User: A glutamate sits on a loop of this site, near strands bearing valine and leucine. The target is UPF0235 protein CMJ48_09135 from a Planctomycetaceae bacterium, possibly just one domain of it.

Target sequence: MLNLEATQAGAVLPVRAQPKARKNGVTGTHDGRLRVAVTQAPEKGKANAAIVKLLAKQLKLKASQVSLVAGETSPRKKFLIEGVSLEAVRKRVEELLS

Starting nanobody: QVQLVESGGGLVQAGGSLRLSCAASGATLSFVKRTWFRQAPGKEREFVAAVFSSDGTTTYLPSVKGRFTISRDNAKNTVYLQMSSLKPEDTAVYYCGGVAVSYRGGLRVSLYWGQGTQVTVSS

Co-folded model of the target and the binder:
């Protein structure tokens, strides 16, 4: 089960990141976090930027709607999703993983 | 207590340039994103540009890409919008905004907006 959090600014999406993967992808859930793989290395925010782009693409959002809000240097990250409801984010993630 | 204050607006001829500034003051918060929006009379507020603090990535409204540049000075907690090749269609009140985080009893995410600065481009 994905542990989305509501805030006044939008939905907070918890992520478990895997940098330096063979290909980009949303790969499932574990411990309430969305598992996300990107090919980029973790250095200088490259993986973080790639995750923002991947999440925006997969969830049908503009990149400006997705912001890293916690876990800059950790595989356990949180992203703010603006402009859609928490329920819409949950539904889109469920569709993506179906 | 956190305030965003825009400056640098004014009247300019078409083809001209302006540099907008947005200083953040008040309690210390970490901004993860700074943005510029604009609103012309009778229109909805429109996204113009954003910069992300984690890697400096920028995004732009397509109609301003190549003409406007967002930048930041972290030491001054200030963001800028350099506008060039201005057109009458760019006439609007320009607002800066920011997404901020704090950690007090858990993660808190807040949105902040300034009062706006008028940009008027004459033909």
């Amino acid at each position: 089960m994905l542990n989305l959090e509501a805030t006044q600014a939008g939905a907070v999406l918890p992520v478990r990141a895997q940098p330096k993967a063979r290909k980009n992808g949303v790969t499932g859930t574990h411990d309430g976090r969305l598992r996300v793989a990107v090919t980029q290395a973790p250095e200088k925010g490259k993986a973080n930027a790639a995750i923002v782009k991947l999440l925006a693409k997969q969830l049908k959002l503009k990149a400006s709607q997705v912001s890293l809000v916690a876990g800059e240097t950790s595989p356990r990250k949180k992203f703010l999703i603006e402009g859609v409801s928490l329920e819409a984010v949950r539904k889109r993630v469920e569709e993506l993983l179906s | 207590q956190v305030q965003l204050v825009e400056s640098g607006g004014g009247l300019v001829q078409a083809g001209g340039s302006l540099r907008l500034s947005c200083a953040a003051s008040g309690a210390t918060l970490s901004f993860v994103k700074r943005t510029w929006f604009r609103q012309a009379p009778g229109k909805e507020r429109e996204f113009v540009a954003a910069v992300f603090s984690s890697d400096g990535t920028t995004t732009y409204l397509p109609s301003v890409k190549g003409r406007f540049t967002i930048s930041r000075d972290n030491a001054k907690n200030t963001v800028y919008l350099q506008m060039s090749s201005l057109k009458p269609e760019d006439t609007a009140v320009y607002y800066c905004g920011g997404v901020a985080v704090s950690y007090r009893g858990g993660l808190r995410v807040s949105l902040y907006w300034g009062q706006g600065t008028q940009v008027t481009v004459s033909s």

How do they meet?

Reply: All the structures and binding effects here come from computation, and none is measured. Numbering runs sequentially along each chain, without an antibody scheme. The nanobody's CDR3 lies against target Ala9, Val69, Lys78 and Leu80, while its Phe47 and Phe52 meet target Ser64 and Ser67. Its Lys33 pairs with that glutamate, Glu82. Each trial mutates the incumbent, the best nanobody so far.

User: Does arginine in place of Leu111, in CDR3, improve binding?

Reply: Yes, binding is predicted to improve, and this becomes the incumbent. Leucine rests on target Ala9. Arginine forms a salt bridge with target Glu82 and a backbone hydrogen bond to Gln8, while binder Val109 gains contact with target Thr7. A polar residue seems to suit this edge.

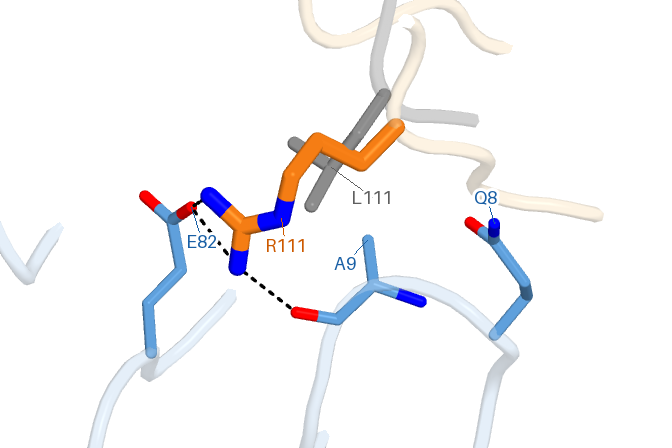
Arginine in place of Leu111 near target Gln8, Ala9 and Glu82, with the old side chain gray, the new orange and the target's residues blue. In every panel, a dashed line is a polar contact in that particular model; some don't hold up in repeat predictions, and the text doesn't count them.

User: How do valine in place of Ser110 and leucine in place of Arg111 together rank against the incumbent?

Reply: The incumbent is predicted to bind more strongly. Ser110 only brushes target Gln8 and Ala9, and valine finds no lasting contact. Leucine gives up the Gln8 bond and Glu82 salt bridge, a plausible cause, though valine may contribute.

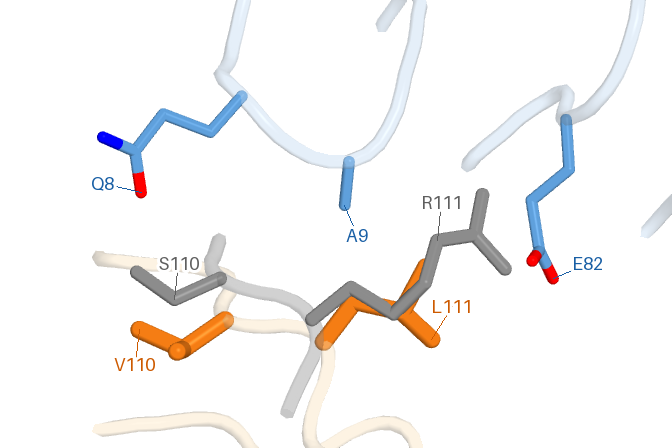
Valine in place of Ser110 and leucine in place of Arg111, near target Gln8, Ala9 and Glu82.

User: Do histidine in place of Phe52, in CDR2, and serine in place of Arg111 make the binder stickier?

Reply: No, it is modelled as about equally sticky, so the incumbent stays. Histidine only grazes target Ser67, where phenylalanine packs. Serine loses the salt bridge but keeps the backbone bond to target Gln8, hinting that the charge is dispensable.

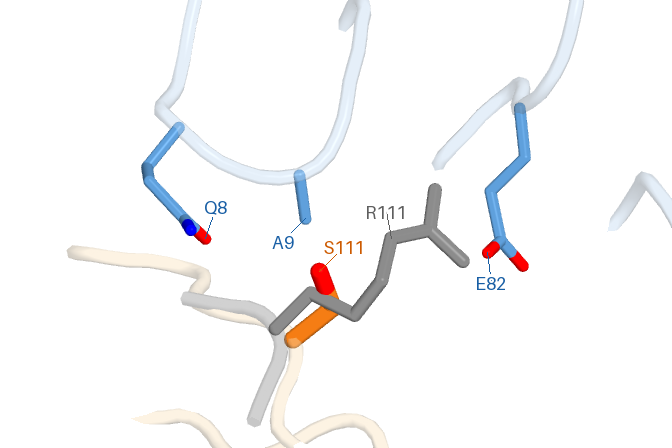
Serine in place of Arg111, near target Gln8, Ala9 and Glu82.

User: Does glycine in place of Val109, in CDR3, improve binding?

Reply: No, predicted binding is far worse. Valine nestles against target Thr7, Val69 and Leu80, and its backbone hydrogen-bonds to that of Ala9. With glycine, no reliable binding arrangement emerges, probably because a hydrophobic anchor is gone.

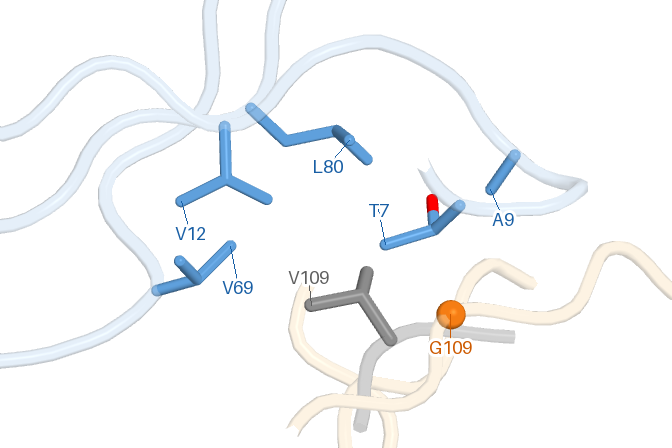
Glycine in place of Val109, near target Thr7, Val69 and Leu80.

User: Which binds more strongly, the incumbent or a variant with valine in place of Leu107?

Reply: The incumbent, by a large predicted margin. This CDR3 leucine leans on target Lys78, whose long side chain offers a hydrocarbon surface. The shorter valine hardly reaches it, and binder Arg111 also loses its bond to target Gln8.

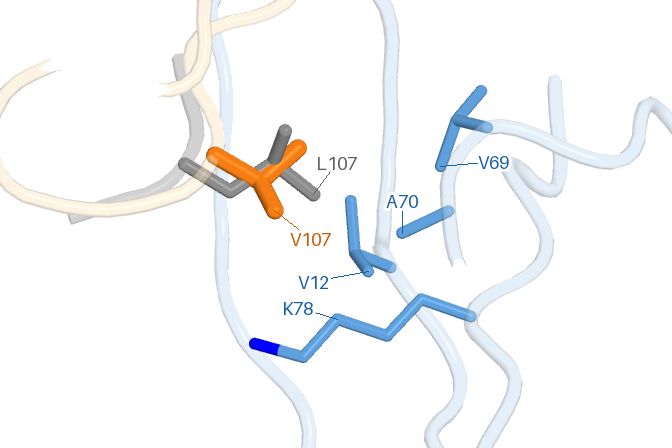
Valine in place of Leu107, near target Val69, Ala70 and Lys78.

User: Does glutamine in place of Val109 make it stickier?

Reply: No, it is expected to be far less sticky. Valine's fit against target Thr7, Val69 and Leu80 gives way to an uncertain placement of the nanobody. Since glycine also fails, this patch seems to need a compact, nonpolar side chain.

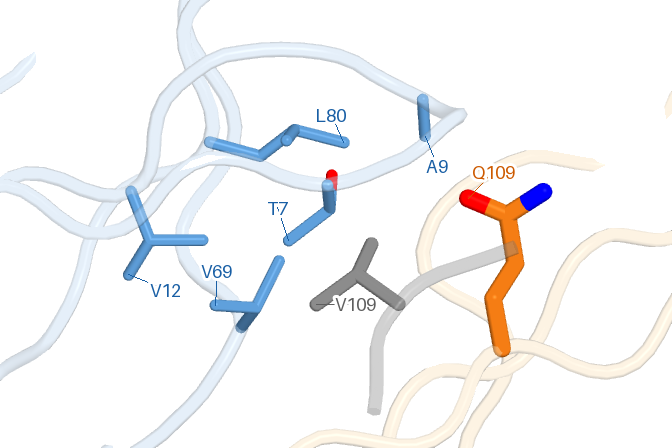
Glutamine in place of Val109, near target Thr7, Val69 and Leu80.

User: Does glutamine in place of Arg111 help binding?

Reply: No, the prediction is roughly neutral, and arginine stays. Like serine, glutamine drops the salt bridge to target Glu82 but retains the backbone bond to Gln8. That bond may matter more than the charge.

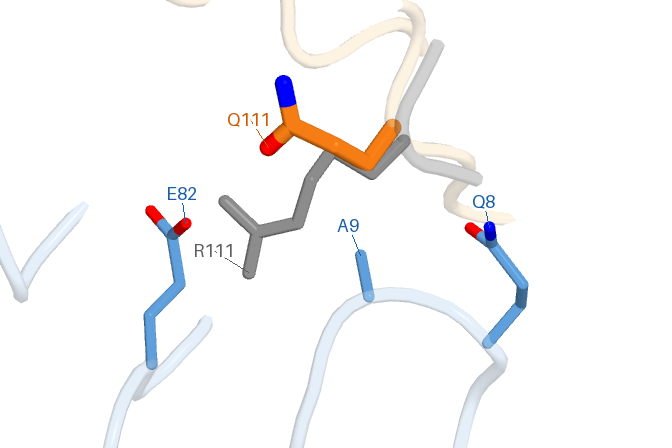
Glutamine in place of Arg111, near target Gln8, Ala9 and Glu82.

User: Where does tyrosine in place of Leu107 rank?

Reply: Below the incumbent in predicted strength. Both side chains rest against target Lys78, so the contacts do not explain the loss. Leucine may simply fit better than either a shorter branch or a bulky ring.

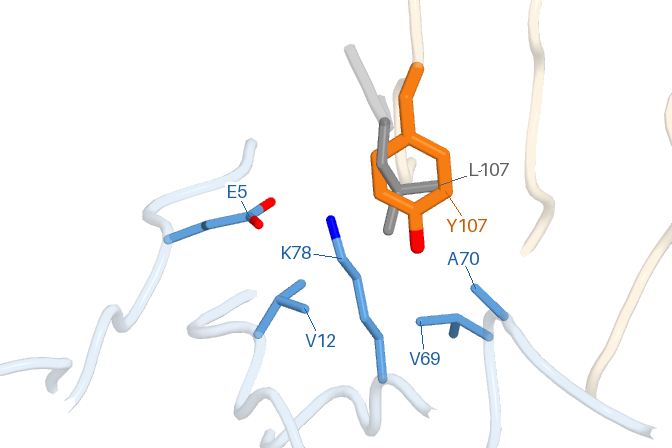
Tyrosine in place of Leu107, near target Val69, Ala70 and Lys78.

User: Is the binder stickier with tryptophan in place of Phe52 and valine in place of Ser54, both in CDR2?

Reply: Yes, it is computed to be stickier, and both mutations enter the incumbent. Phenylalanine lies on target Ser67, whereas tryptophan hydrogen-bonds to it and extends onto Ser64. Valine packs against target Glu72, which serine only skims. Binder Lys33 loses a bond to target Ser67. This trial cannot divide the credit between the mutations.

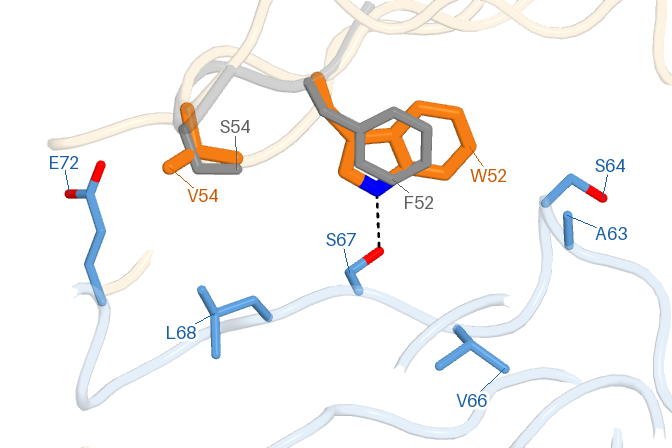
Tryptophan in place of Phe52 and valine in place of Ser54, near target Ser64, Ser67 and Glu72.

User: Does arginine in place of Trp52 improve binding?

Reply: No, predicted binding worsens. Arginine bonds to the backbone of target Ala63 but surrenders tryptophan's contacts with Ser64 and Ser67, and framework Phe47 also loses touch with target Ser64. A flexible chain apparently cannot substitute for the broad ring.

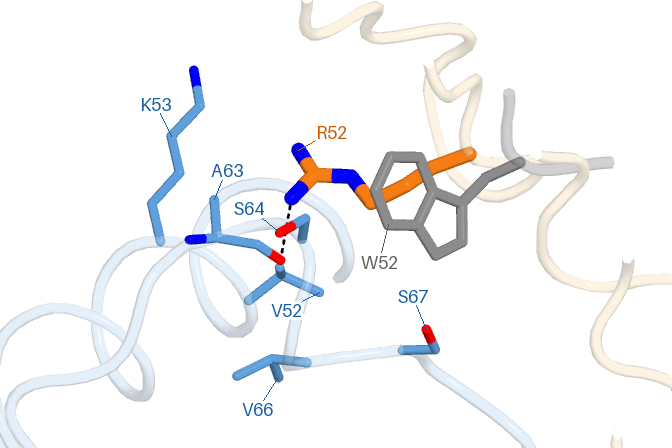
Arginine in place of Trp52, near target Ala63, Ser64 and Ser67.

User: How do tyrosine in place of Trp52 and alanine in place of Arg111 compare with the incumbent?

Reply: The incumbent is expected to bind more strongly. Tyrosine makes only glancing contacts around target Ser67, without tryptophan's hydrogen bond or Ser64 packing. Alanine keeps the bond to target Gln8 but loses those to Glu82 and the Ala9 backbone. Either mutation could be responsible.

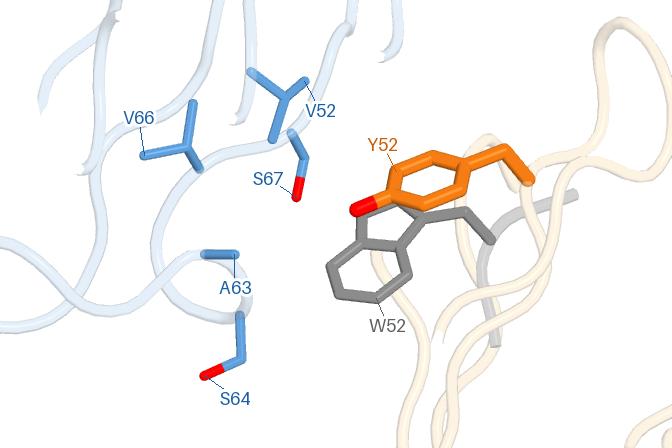
Tyrosine in place of Trp52, near target Ala63, Ser64, Val66 and Ser67.

User: Does histidine in place of Trp52 make it stickier?

Reply: No, it is modelled as less sticky. Histidine touches target Ser67 without hydrogen-bonding to it, and leaves Ser64. Binder Lys33 regains its bond to that Ser67, which seems too little to make up for the smaller ring.

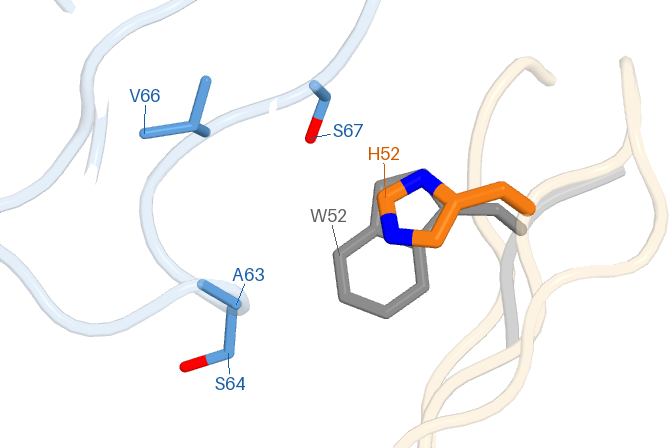
Histidine in place of Trp52, near target Ser64 and Ser67.

User: Does methionine in place of Val32, in CDR1, improve binding?

Reply: No, it is predicted to weaken it. Valine sits lightly by target Leu68 and Val69, while methionine reaches Ser67. However, binder Val99 loses contact with target Leu80, and binder Val109 with target Val69. The longer side chain may disturb how CDR3 sits.

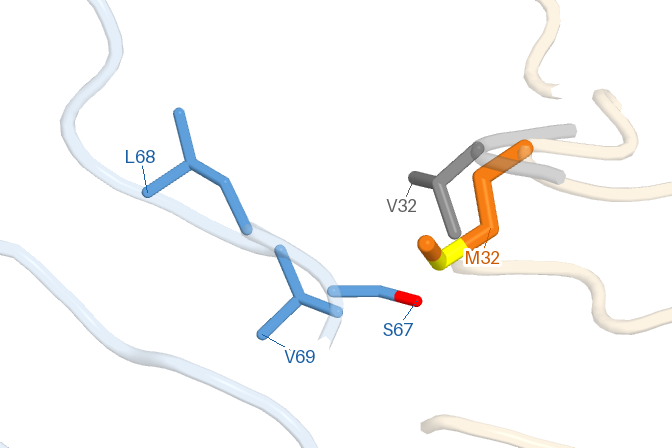
Methionine in place of Val32, near target Ser67, Leu68 and Val69.

User: With Trp52 and Val54 now present, how does valine in place of Leu107 rank?

Reply: The incumbent is again far stronger in the prediction. Here leucine only brushes target Val69, Ala70 and Lys78, and valine retains just a touch of Ala70. Such light contacts hardly explain so large a loss, so leucine may also support the loop's shape.

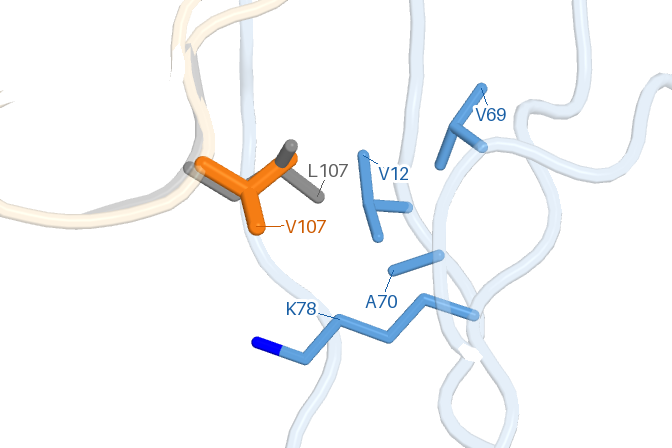
Valine in place of Leu107, near target Val69, Ala70 and Lys78.

User: Do glycine in place of Asp55, in CDR2, and aspartate in place of Arg111 make it stickier?

Reply: No, the pair is computed to be less sticky. Neither residue at binder position 55 holds a steady contact. Aspartate at 111 loses the bonds to target Gln8 and Ala9 and sets a negative charge beside Glu82. Repulsion is plausible, though glycine's effect is not separated.

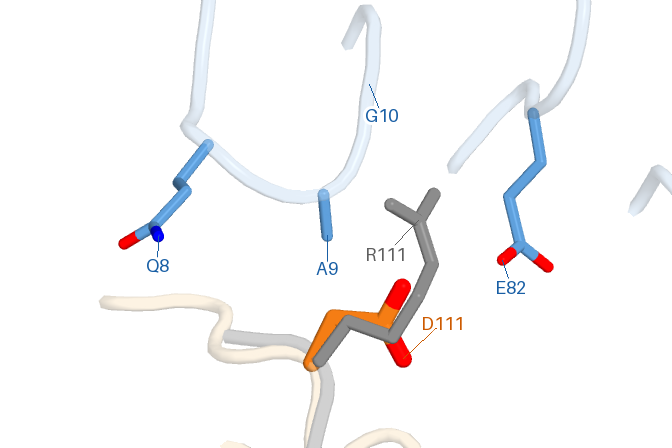
Aspartate in place of Arg111, near target Gln8, Ala9 and Glu82.

User: Does tyrosine in place of Trp52, on its own, improve binding?

Reply: No, modelled binding is worse. Tyrosine lies against target Ser67 but lacks tryptophan's hydrogen bond and its reach to Ser64. This mutation could therefore account for the earlier loss when paired with alanine at 111.

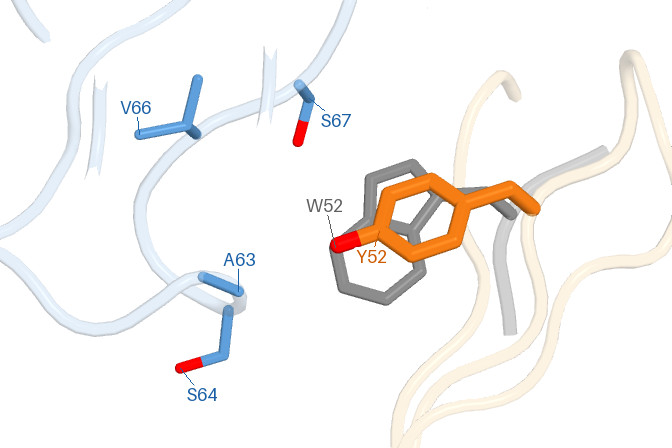
Tyrosine in place of Trp52, near target Ser64 and Ser67.

User: How do isoleucine in place of Val101 and leucine in place of Tyr103, both in CDR3, rank?

Reply: The incumbent has the stronger predicted binding. Isoleucine meets target Val69 just as valine does, while leucine loses tyrosine's faint contact with Val69 and Ala70. These small differences do not identify a cause.

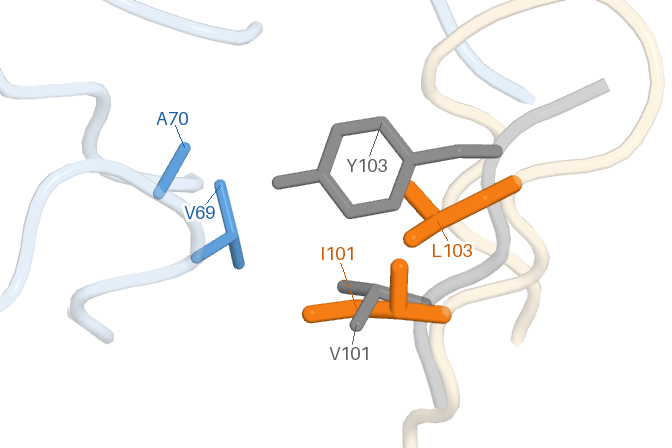
Isoleucine in place of Val101 and leucine in place of Tyr103, near target Val69 and Ala70.

User: Does isoleucine in place of Val99, in CDR3, make it stickier?

Reply: Yes, it is predicted to be stickier, and it becomes the incumbent. Isoleucine preserves valine's packing on target Leu80 and also reaches Glu82. Its extra carbon probably fills space at the rim of the hydrophobic patch.

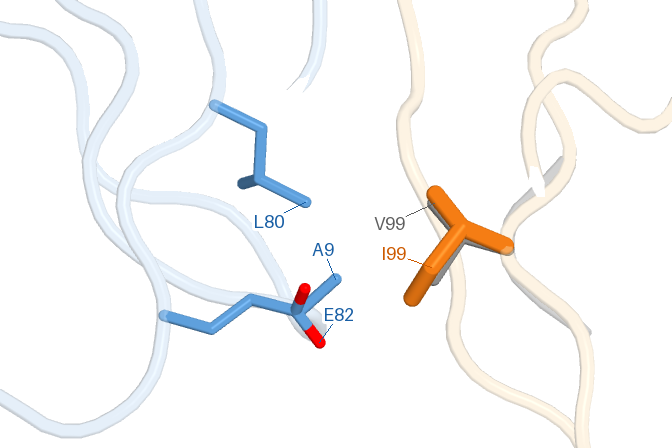
Isoleucine in place of Val99, near target Leu80 and Glu82.

User: Does threonine in place of Lys33, in CDR1, improve binding?

Reply: No, expected binding is far worse. Lysine bonds to the backbone of target Ser64 and forms a salt bridge with Glu82, while short, neutral threonine holds neither. Binder Trp52 also loses target Ser64 and Ser67, and binder Ile99 loses target Glu82, suggesting that lysine steadies the surrounding interface.

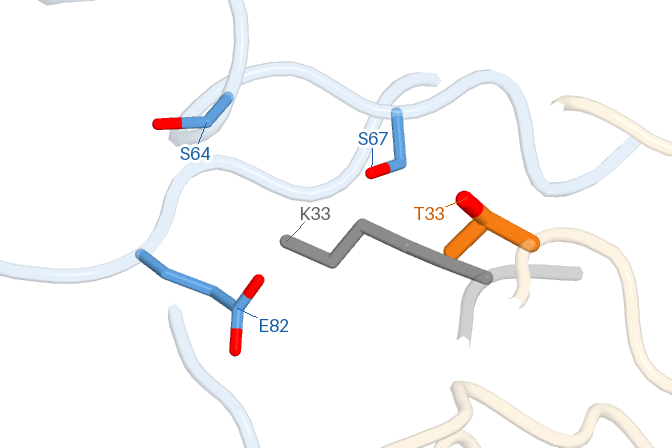
Threonine in place of Lys33, near target Ser64, Ser67 and Glu82.

User: Which design is best overall, and what does this target want?

Reply: The best carries Trp52, Val54, Ile99 and Arg111. It is predicted to bind far better than the starting nanobody, with a confidently modelled interface.

Final sequence: QVQLVESGGGLVQAGGSLRLSCAASGATLSFVKRTWFRQAPGKEREFVAAVWSVDGTTTYLPSVKGRFTISRDNAKNTVYLQMSSLKPEDTAVYYCGGIAVSYRGGLRVSRYWGQGTQVTVSS

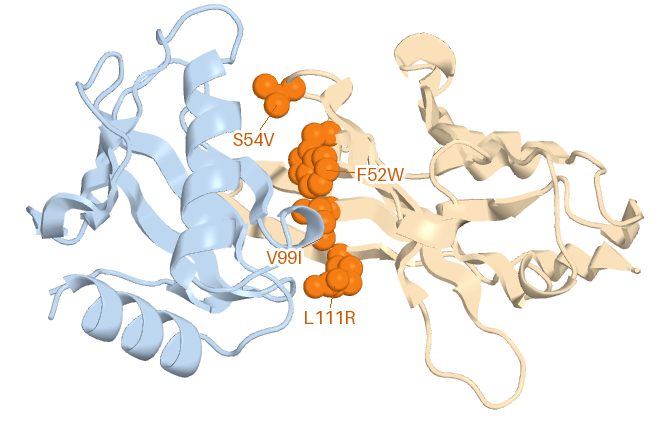
The whole final complex, with the target pale blue, the binder pale orange and side chains that differ from the start as orange spheres.

The predictions favor compact hydrophobic CDR3 residues over target Val69 and Leu80, with valine at 109, isoleucine at 99 and leucine nearby at 107. They favor lysine at binder position 33, linking target Ser64 and Glu82, and tryptophan at 52, spanning target Ser64 and Ser67. Val54 accompanies that tryptophan, but its own contribution is untested. At 111, arginine serves well and glutamine about equally, apparently by preserving the backbone bond to target Gln8.

They disfavor glycine or glutamine at 109, valine or tyrosine at 107, threonine at 33, methionine at 32, and smaller rings or arginine at 52. A negative charge facing target Glu82 is probably also best avoided.